# Shaping a minibinder against a DJ-1/PfpI domain protein

The target is a DJ-1/PfpI domain-containing protein from Actinomycetes, possibly a single domain of it.

Target sequence: MSLTGRTIAVLAGEGYQELELWYPVLRAREAGADVAVVTSAPSGVDSHLGYPLIPVGQDTEPSRFDAVVVAGTVTGVPALSDAQTALLRAAEADAKPIYTIGTAGEIAAAGARRFASADALPELMRALVSDLSQ

Starting binder: SNSSKKMSSKDFFKAFEKILEEAKKTGDKKKAEKKLKKLAEYYGEFMKKIVDEVAKILLNNDDYSVMKEIIKEFLKNQ

Structure prediction before any mutation:
Amino acid sequence: MSLTGRTIAVLAGEGYQELELWYPVLRAREAGADVAVVTSAPSGVDSHLGYPLIPVGQDTEPSRFDAVVVAGTVTGVPALSDAQTALLRAAEADAKPIYTIGTAGEIAAAGARRFASADALPELMRALVSDLSQ
Amino acid sequence: SNSSKKMSSKDFFKAFEKILEEAKKTGDKKKAEKKLKKLAEYYGEFMKKIVDEVAKILLNNDDYSVMKEIIKEFLKNQ
């Protein structure tokens, strides 16, 4: 199955769980998607291991995304920025798929599919590919 | 002040790939995990932390391509 022609937003906060971010980003790109990583701070955030993630030059207009993935943290529910919240709410309003992993599952999002831990990342990506490949 | 980083990022990545290739051939993921952790210790503290994370899950799920791409991302910042 392919994600060619699809655009995915992956949301990350300060202290993001390393695999909960990188697995969806890399698997979606491998499947042909355009992936935007949207951090809670525009200057970037650090992973729970201290690795910096600095996003560059991406169009984050909420209407362009076919799906939203929200990475968790190791310290609690991710604190979403206004920009990240707008992406999530636009996806809800348009009935587009939303996927949460780990602590992000506590975020209120209508229709979101929740995955409990990094062990479920392959299942999350299979669901995302299935949902978007019609 | 640690002057003991003993290999280049290119040599690290080649060794990393060799361990994964061996794991694909033999199916012995426990041995591969031990080798990856030992290899990462030679390279540096952040790489050890990354390998501890990815090997436990991604090696066990046969996600070798994603493991390699994650390692490449961390090597870019060296």

All structures and effects on binding described here are computed predictions, not measurements.

## Helices 3 and 4

Round 1. What does E69S do to the binder's helix 4?

Result: Computed binding holds level, so the starting design remains the parent, the best so far on which each round builds. Glu69 only grazes target Leu26, whereas Ser69 rests against it, and binder Ile50 gains contact with target Leu49. The added packing brings no clear benefit.

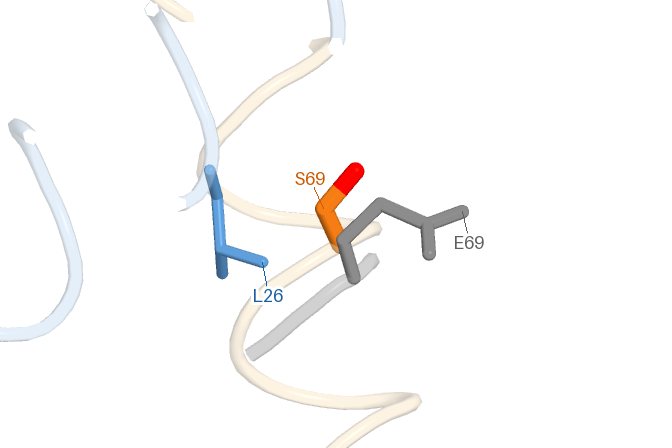
E69S beside target Leu26, with the old side chain gray, the new one orange and the target blue. The close-ups each come from a single predicted structure, whose polar contacts are dashed; the description keeps to bonds found in a majority of the models.

Round 2. How does the binder take E53D in helix 3, with I70N and F74I in helix 4?

Result: The variant scores below the parent and has no reliable placement on the target. In the parent, Glu53 hydrogen-bonds to target Gln17 and His48, Ile70 meets target Leu26, and Phe74 lies against target Glu18 and Tyr51. Shorter or more polar replacements may weaken any of these contacts.

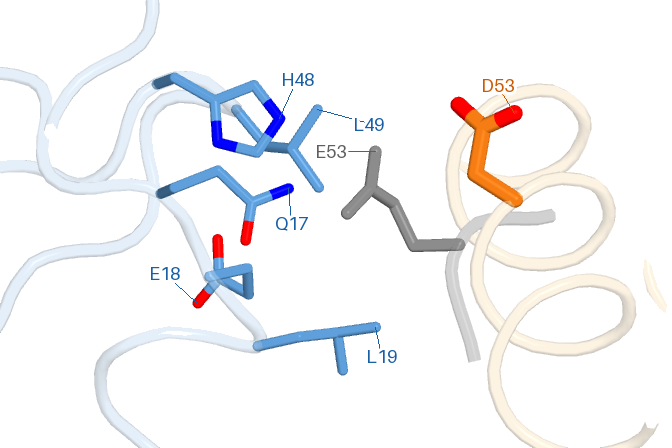
E53D overlaid on the parent's pose, near target Gln17, Leu19 and His48.

Round 3. What about I50N in helix 3, with the loop swaps D63L and N77F?

Result: Computed binding goes down, and the pose is uncertain. Leucine cannot reproduce Asp63's hydrogen bond to target Tyr23 or its salt bridge to target Arg27. That is a plausible cost, although the other swaps may contribute.

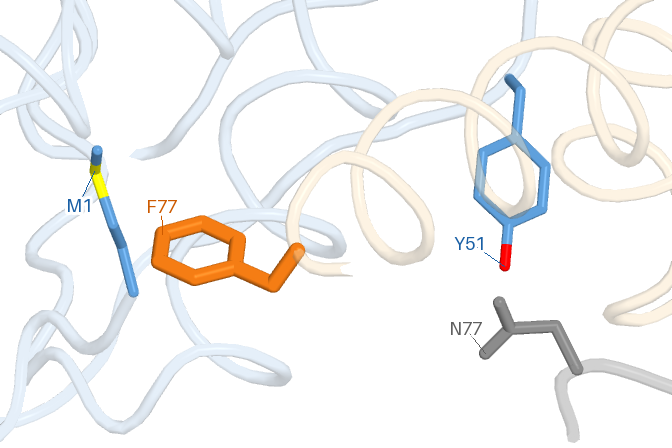
N77F overlaid on the parent's pose, near target Tyr51.

Round 4. What happens with F74M alone?

Result: The design scores about level with the parent, which is kept. Met74 still touches target Glu18 and trades target Tyr51 for Trp22. In this setting, a flexible hydrophobic chain seems able to stand in for the ring.

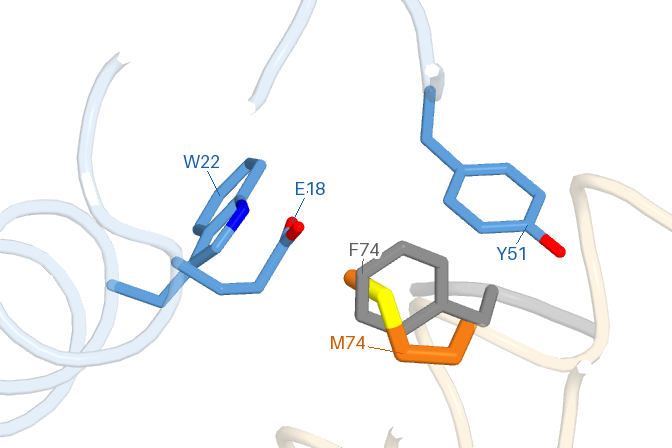
F74M among target Glu18, Trp22 and Tyr51.

## Helix 4 and its flanking loops

Round 5. Where do V54L and L59E in helix 3 lead when joined by S65N and I70V in helix 4?

Result: The modelled interface deteriorates, leaving no dependable pose. The parent's Val54, Ser65 and Ile70 contact target Leu19, Glu30 and Leu26 respectively, while its Leu59 has no regular partner. Trimming Ile70 may loosen the packing, but the effects cannot be separated.

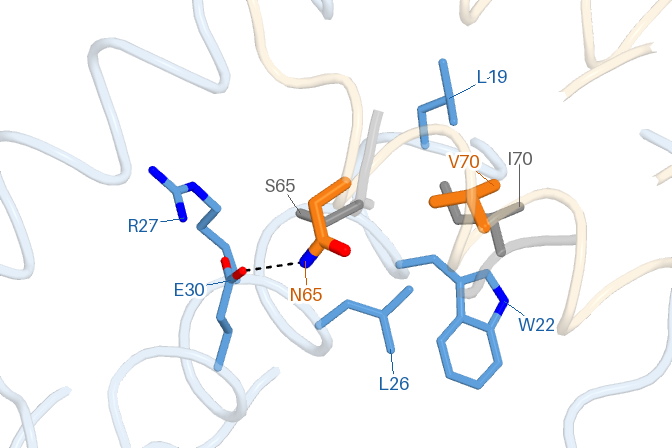
I70V and S65N, with target Leu26, Arg27 and Glu30.

Round 6. And S65N by itself?

Result: Computed binding goes up, and S65N is carried forward. Asn65 hydrogen-bonds to target Glu30 as serine does, and binder Leu58 now reaches target Leu19. The longer amide may preserve the bond while letting the helices settle differently.

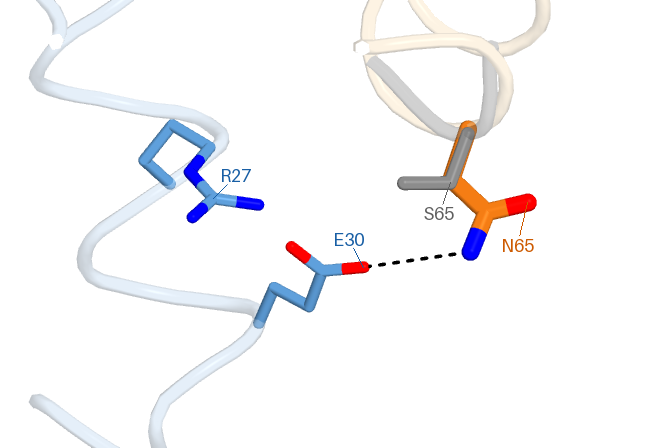
S65N beside target Arg27 and Glu30.

Round 7. What comes of redistributing the binder's aromatic rings through V54F, F74V and N77W?

Result: This combination scores below the parent, with an unresolved binding mode. Phe54 might crowd target Leu19, Val74 has less reach toward target Glu18 and Tyr51, and Trp77 puts a bulky ring where asparagine bonds to that tyrosine. Any of these could matter.

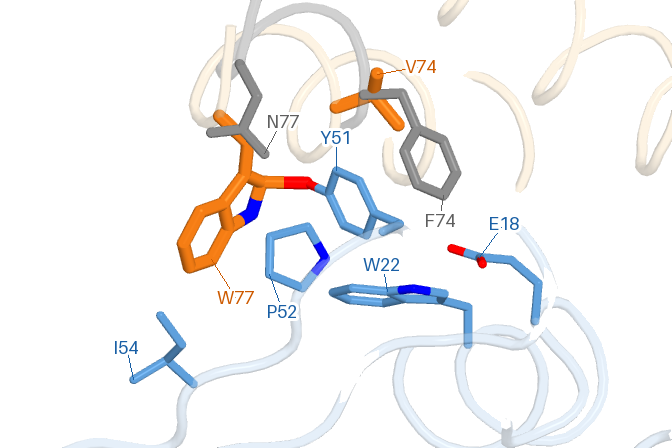
N77W and F74V, with target Trp22, Tyr51 and Pro52.

Round 8. How does K56R in helix 3 fare with the loop swaps N61S and N77F?

Result: The modelled interface improves greatly, and all three enter the parent. Where Lys56 has no lasting contact, Arg56 forms a salt bridge with target Asp119 and a hydrogen bond to target Ser117. Ser61 stays against target Pro122. Phe77 gives up the hydrogen bond to target Tyr51 but spreads across the target's Gly50, Tyr51 and Pro52, a surface that should suit a flat ring.

Helix 3 also rearranges its contacts: binder Ile57, for example, trades target Ala118 for Tyr23 and Pro122. No single swap can claim the gain.

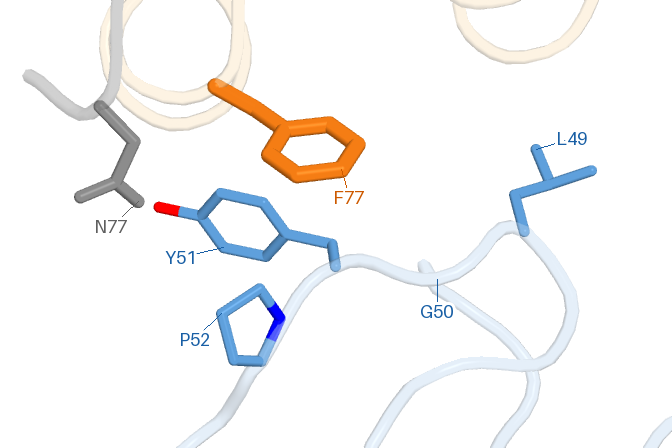
N77F beside target Gly50, Tyr51 and Pro52.

Round 9. What follows from D63M, I70R, F74E and F77M, along helix 4 and both adjoining loops?

Result: Computed binding goes down steeply, and the binder cannot be placed with confidence. The parent's Ile70 covers target Leu19, Tyr23 and Leu26, and its Phe74 covers target Glu18, Trp22 and Tyr51. Burying charges on this largely nonpolar surface is probably costly, and the methionines also remove Asp63's charge and Phe77's ring.

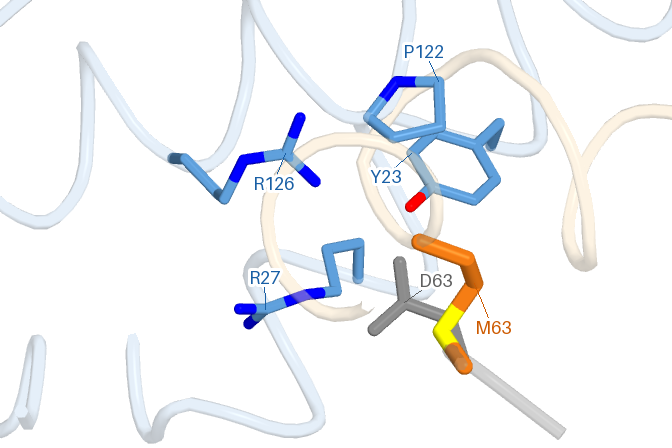
D63M overlaid on the parent's pose, near target Tyr23 and Arg27.

## The contact face of helix 4

Round 10. What does F74M do in the present parent?

Result: This time it scores far below. Met74 keeps target Trp22 and Tyr51 but loses Glu18, and binder Phe77 slips off target Gly50. Round 4 has asparagine at binder position 77, so one reading is that the Phe74 ring now helps seat Phe77. A swap's effect can depend on its neighbours.

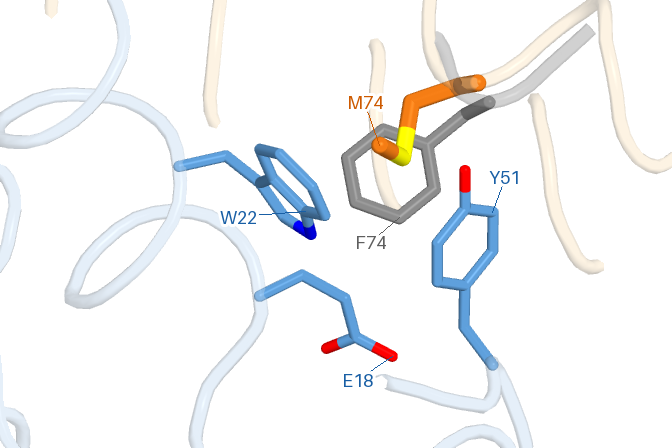
F74M with target Glu18, Trp22 and Tyr51.

Round 11. How do two conservative swaps, I50L and V66L, turn out?

Result: The modelled interface deteriorates sharply. Leu50 retains contact with target Glu18, while Leu66 keeps target Tyr23 and Arg27 and exchanges Glu30 for Leu26. Some packing is gained elsewhere, but binder Ile57 leaves target Tyr23, Ile70 leaves target Leu19, and Asn60 loses its bond to the backbone of target Asp119. The altered shapes may nudge the helices out of register.

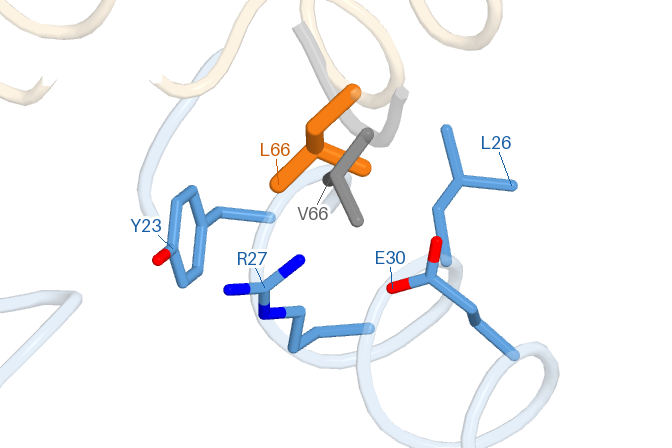
V66L among target Tyr23, Leu26, Arg27 and Glu30.

Round 12. What if the charge reversal E53K accompanies V66T?

Result: The pair scores above the parent and is carried forward. Thr66 is about the size of valine and fits against target Tyr23, Leu26 and Arg27, but it also hydrogen-bonds to target Glu30, plausibly helped by its hydroxyl. Lys53 lies along target Gln17 as well as Leu19, and binder Ser61 gains a bond to target Tyr23. Either swap, or both, may be responsible.

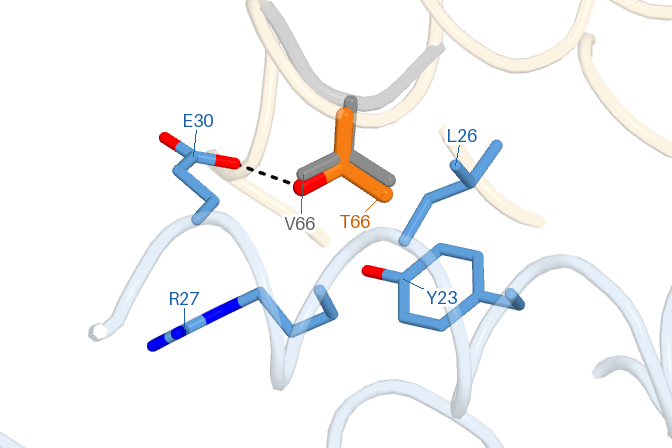
V66T among target Tyr23, Leu26, Arg27 and Glu30.

Round 13. How does helix 4 respond to T66E, E69W and K76F?

Result: Computed binding goes down a long way, with no trustworthy pose. Glu66 would put a negative charge beside target Glu30, where threonine hydrogen-bonds, so repulsion is a likely factor. The new rings replace side chains that only brush target Leu26 and Tyr51, and their role is unclear.

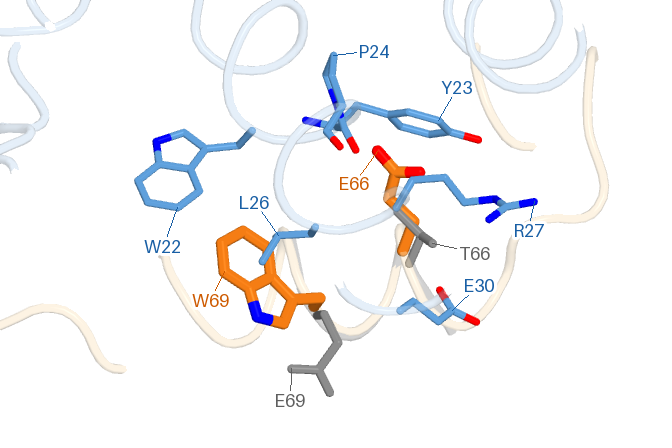
T66E and E69W overlaid on the parent's pose, near target Leu26, Arg27 and Glu30.

## Polar contacts around the target's tyrosines

Round 14. What is the effect of I50L and E73K in the helices, plus S61D and D63H in the loop between them?

Result: The design scores far below the parent, and its docking is uncertain. The parent's Ser61 and Asp63 both hydrogen-bond to target Tyr23, while its Glu73 bonds to target Tyr51 and leans on target Trp22. Changing the charges at these positions may disrupt both polar clusters.

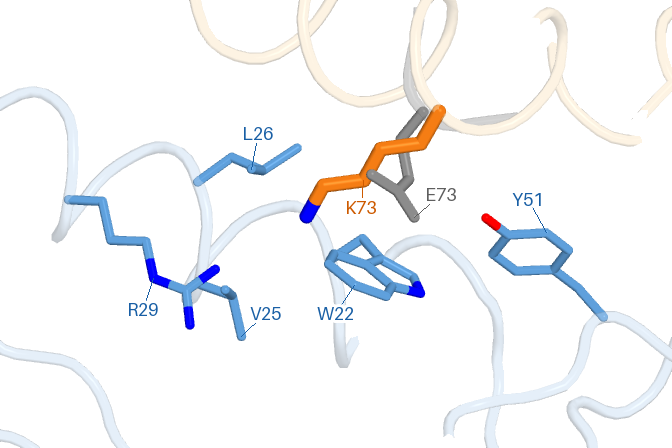
E73K overlaid on the parent's pose, near target Trp22, Arg29 and Tyr51.

Round 15. What about three aromatic swaps, K53Y, D63W and E73Y, alongside N60E?

Result: The modelled interface deteriorates severely, and no convincing pose emerges. Trp63 cannot form a salt bridge with target Arg27, and Tyr73 may not fit where glutamate bonds to target Tyr51. Glu60 would also bring a like charge near target Asp119.

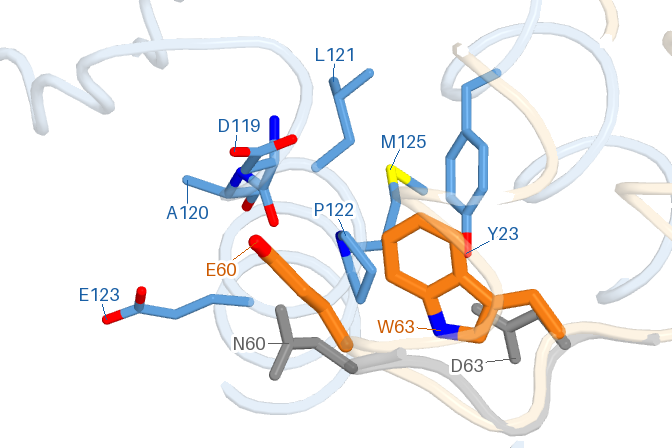
D63W and N60E overlaid on the parent's pose, near target Tyr23, Asp119 and Pro122.

## Helix 3 and the aromatic patch

Round 16. Where do F46K and V54I in helix 3, with K76V in helix 4, leave the design?

Result: Computed binding is essentially unchanged, and the parent stays. Phe46 sits against target Leu49 and Tyr51, whereas Lys46 keeps the tyrosine contact and hydrogen-bonds to the leucine's backbone. Binder Ile50 shifts from target Glu18 and Leu19 to Leu49 and Tyr51, perhaps compensating for the missing ring. Binder Ile54 and Val76 make little or no contact.

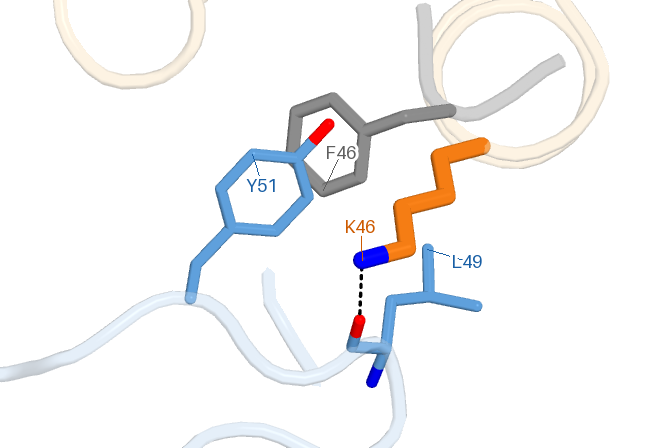
F46K beside target Leu49 and Tyr51.

Round 17. What do K37L in helix 2, D52S and V54L in helix 3, and E69S do together?

Result: The modelled interface improves, making this the new parent. Leu54 settles against target Leu19, which valine only skims, while binder Ile50 and Ile57 lose touch with it. Binder positions 37 and 52 have no consistent target contact, and Ser69 just grazes target Leu26. Leucine's reach is a tempting explanation, but V54L is not isolated here and also appears in round 5's lower-scoring combination.

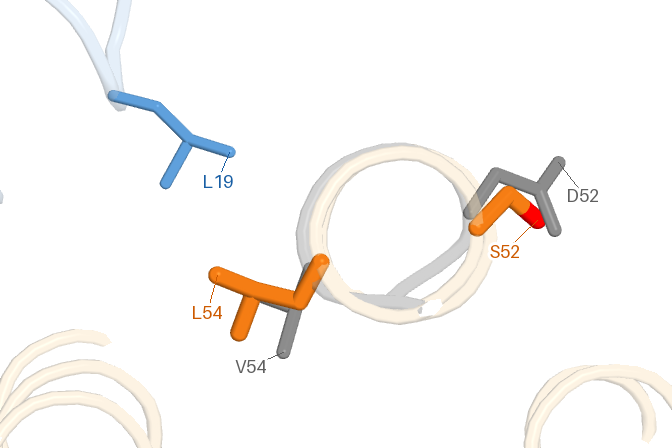
V54L and D52S, with target Leu19.

Round 18. What happens when F74V and F77L make two aromatic side chains aliphatic?

Result: Computed binding goes down markedly. Val74 reaches only target Trp22, and Leu77 only target Tyr51. Binder Phe46 also loses target Leu49, and binder Glu73 loses target Trp22. Hydrophobic character alone seems insufficient without the breadth of the rings.

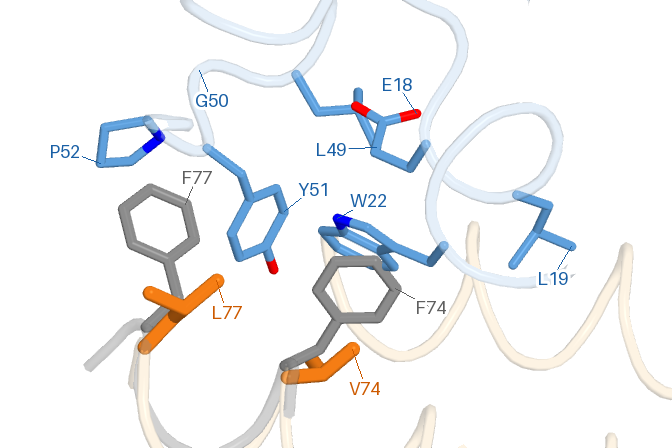
F77L and F74V, with target Glu18, Trp22, Tyr51 and Pro52.

Round 19. How do K53S, D63N, F74Y and K76L fare?

Result: The variant scores far below the parent, with its position on the target in doubt. Asn63 lacks the charge that pairs with target Arg27, Ser53 has less reach toward target Gln17 and Leu19, and Tyr74 adds a hydroxyl at a packed site. Each is a possible cause.

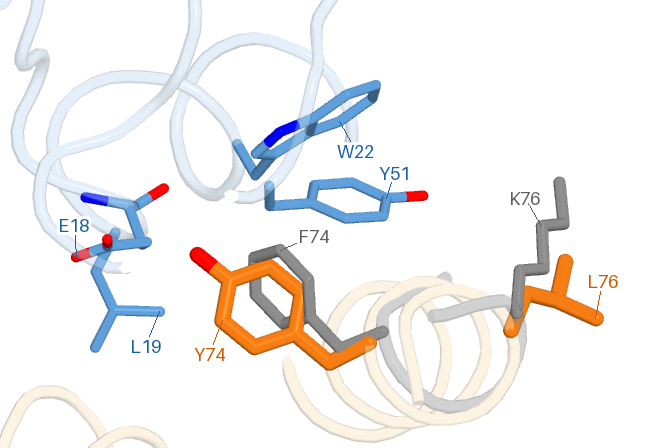
F74Y and K76L overlaid on the parent's pose, near target Glu18, Trp22 and Tyr51.

## The whole interface

The best design comes from round 17. It carries K37L, D52S, E53K, V54L, K56R, N61S, S65N, V66T, E69S and N77F, scores far above the start, and has a confidently predicted interface.

Final binder: SNSSKKMSSKDFFKAFEKILEEAKKTGDKKKAEKKLLKLAEYYGEFMKKIVSKLARILLNSDDYNTMKSIIKEFLKFQ

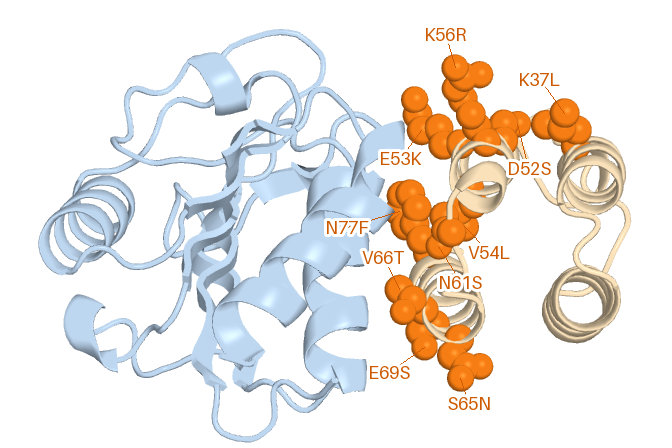
The final complex, with the target pale blue, the binder pale orange and side chains changed from the start as orange spheres.

What does this target want from a binder? The predictions favor broad rings at binder positions 74 and 77, covering target Trp22 and the stretch from Gly50 to Pro52. They also favor aliphatic side chains at binder positions 54, 57 and 70, over target Leu19, Tyr23 and Leu26.

Around that packing, they favor matched polar partners. Binder Ser61 and Asp63 bond to target Tyr23, Asp63 pairs with target Arg27, Arg56 with target Asp119, and Glu73 with target Tyr51. Near target Glu30, the preferred binder residues are Asn65 and a compact Thr66, while a long Lys53 spans target Gln17 and Leu19.

The predictions disfavor shrinking either ring once both are present, putting charge at binder position 70 or 74, enlarging position 66, or giving up the acids at 63 and 73. Most of these preferences come from combined swaps. Only the gain from S65N and the context-dependent need for Phe74 rest on single changes.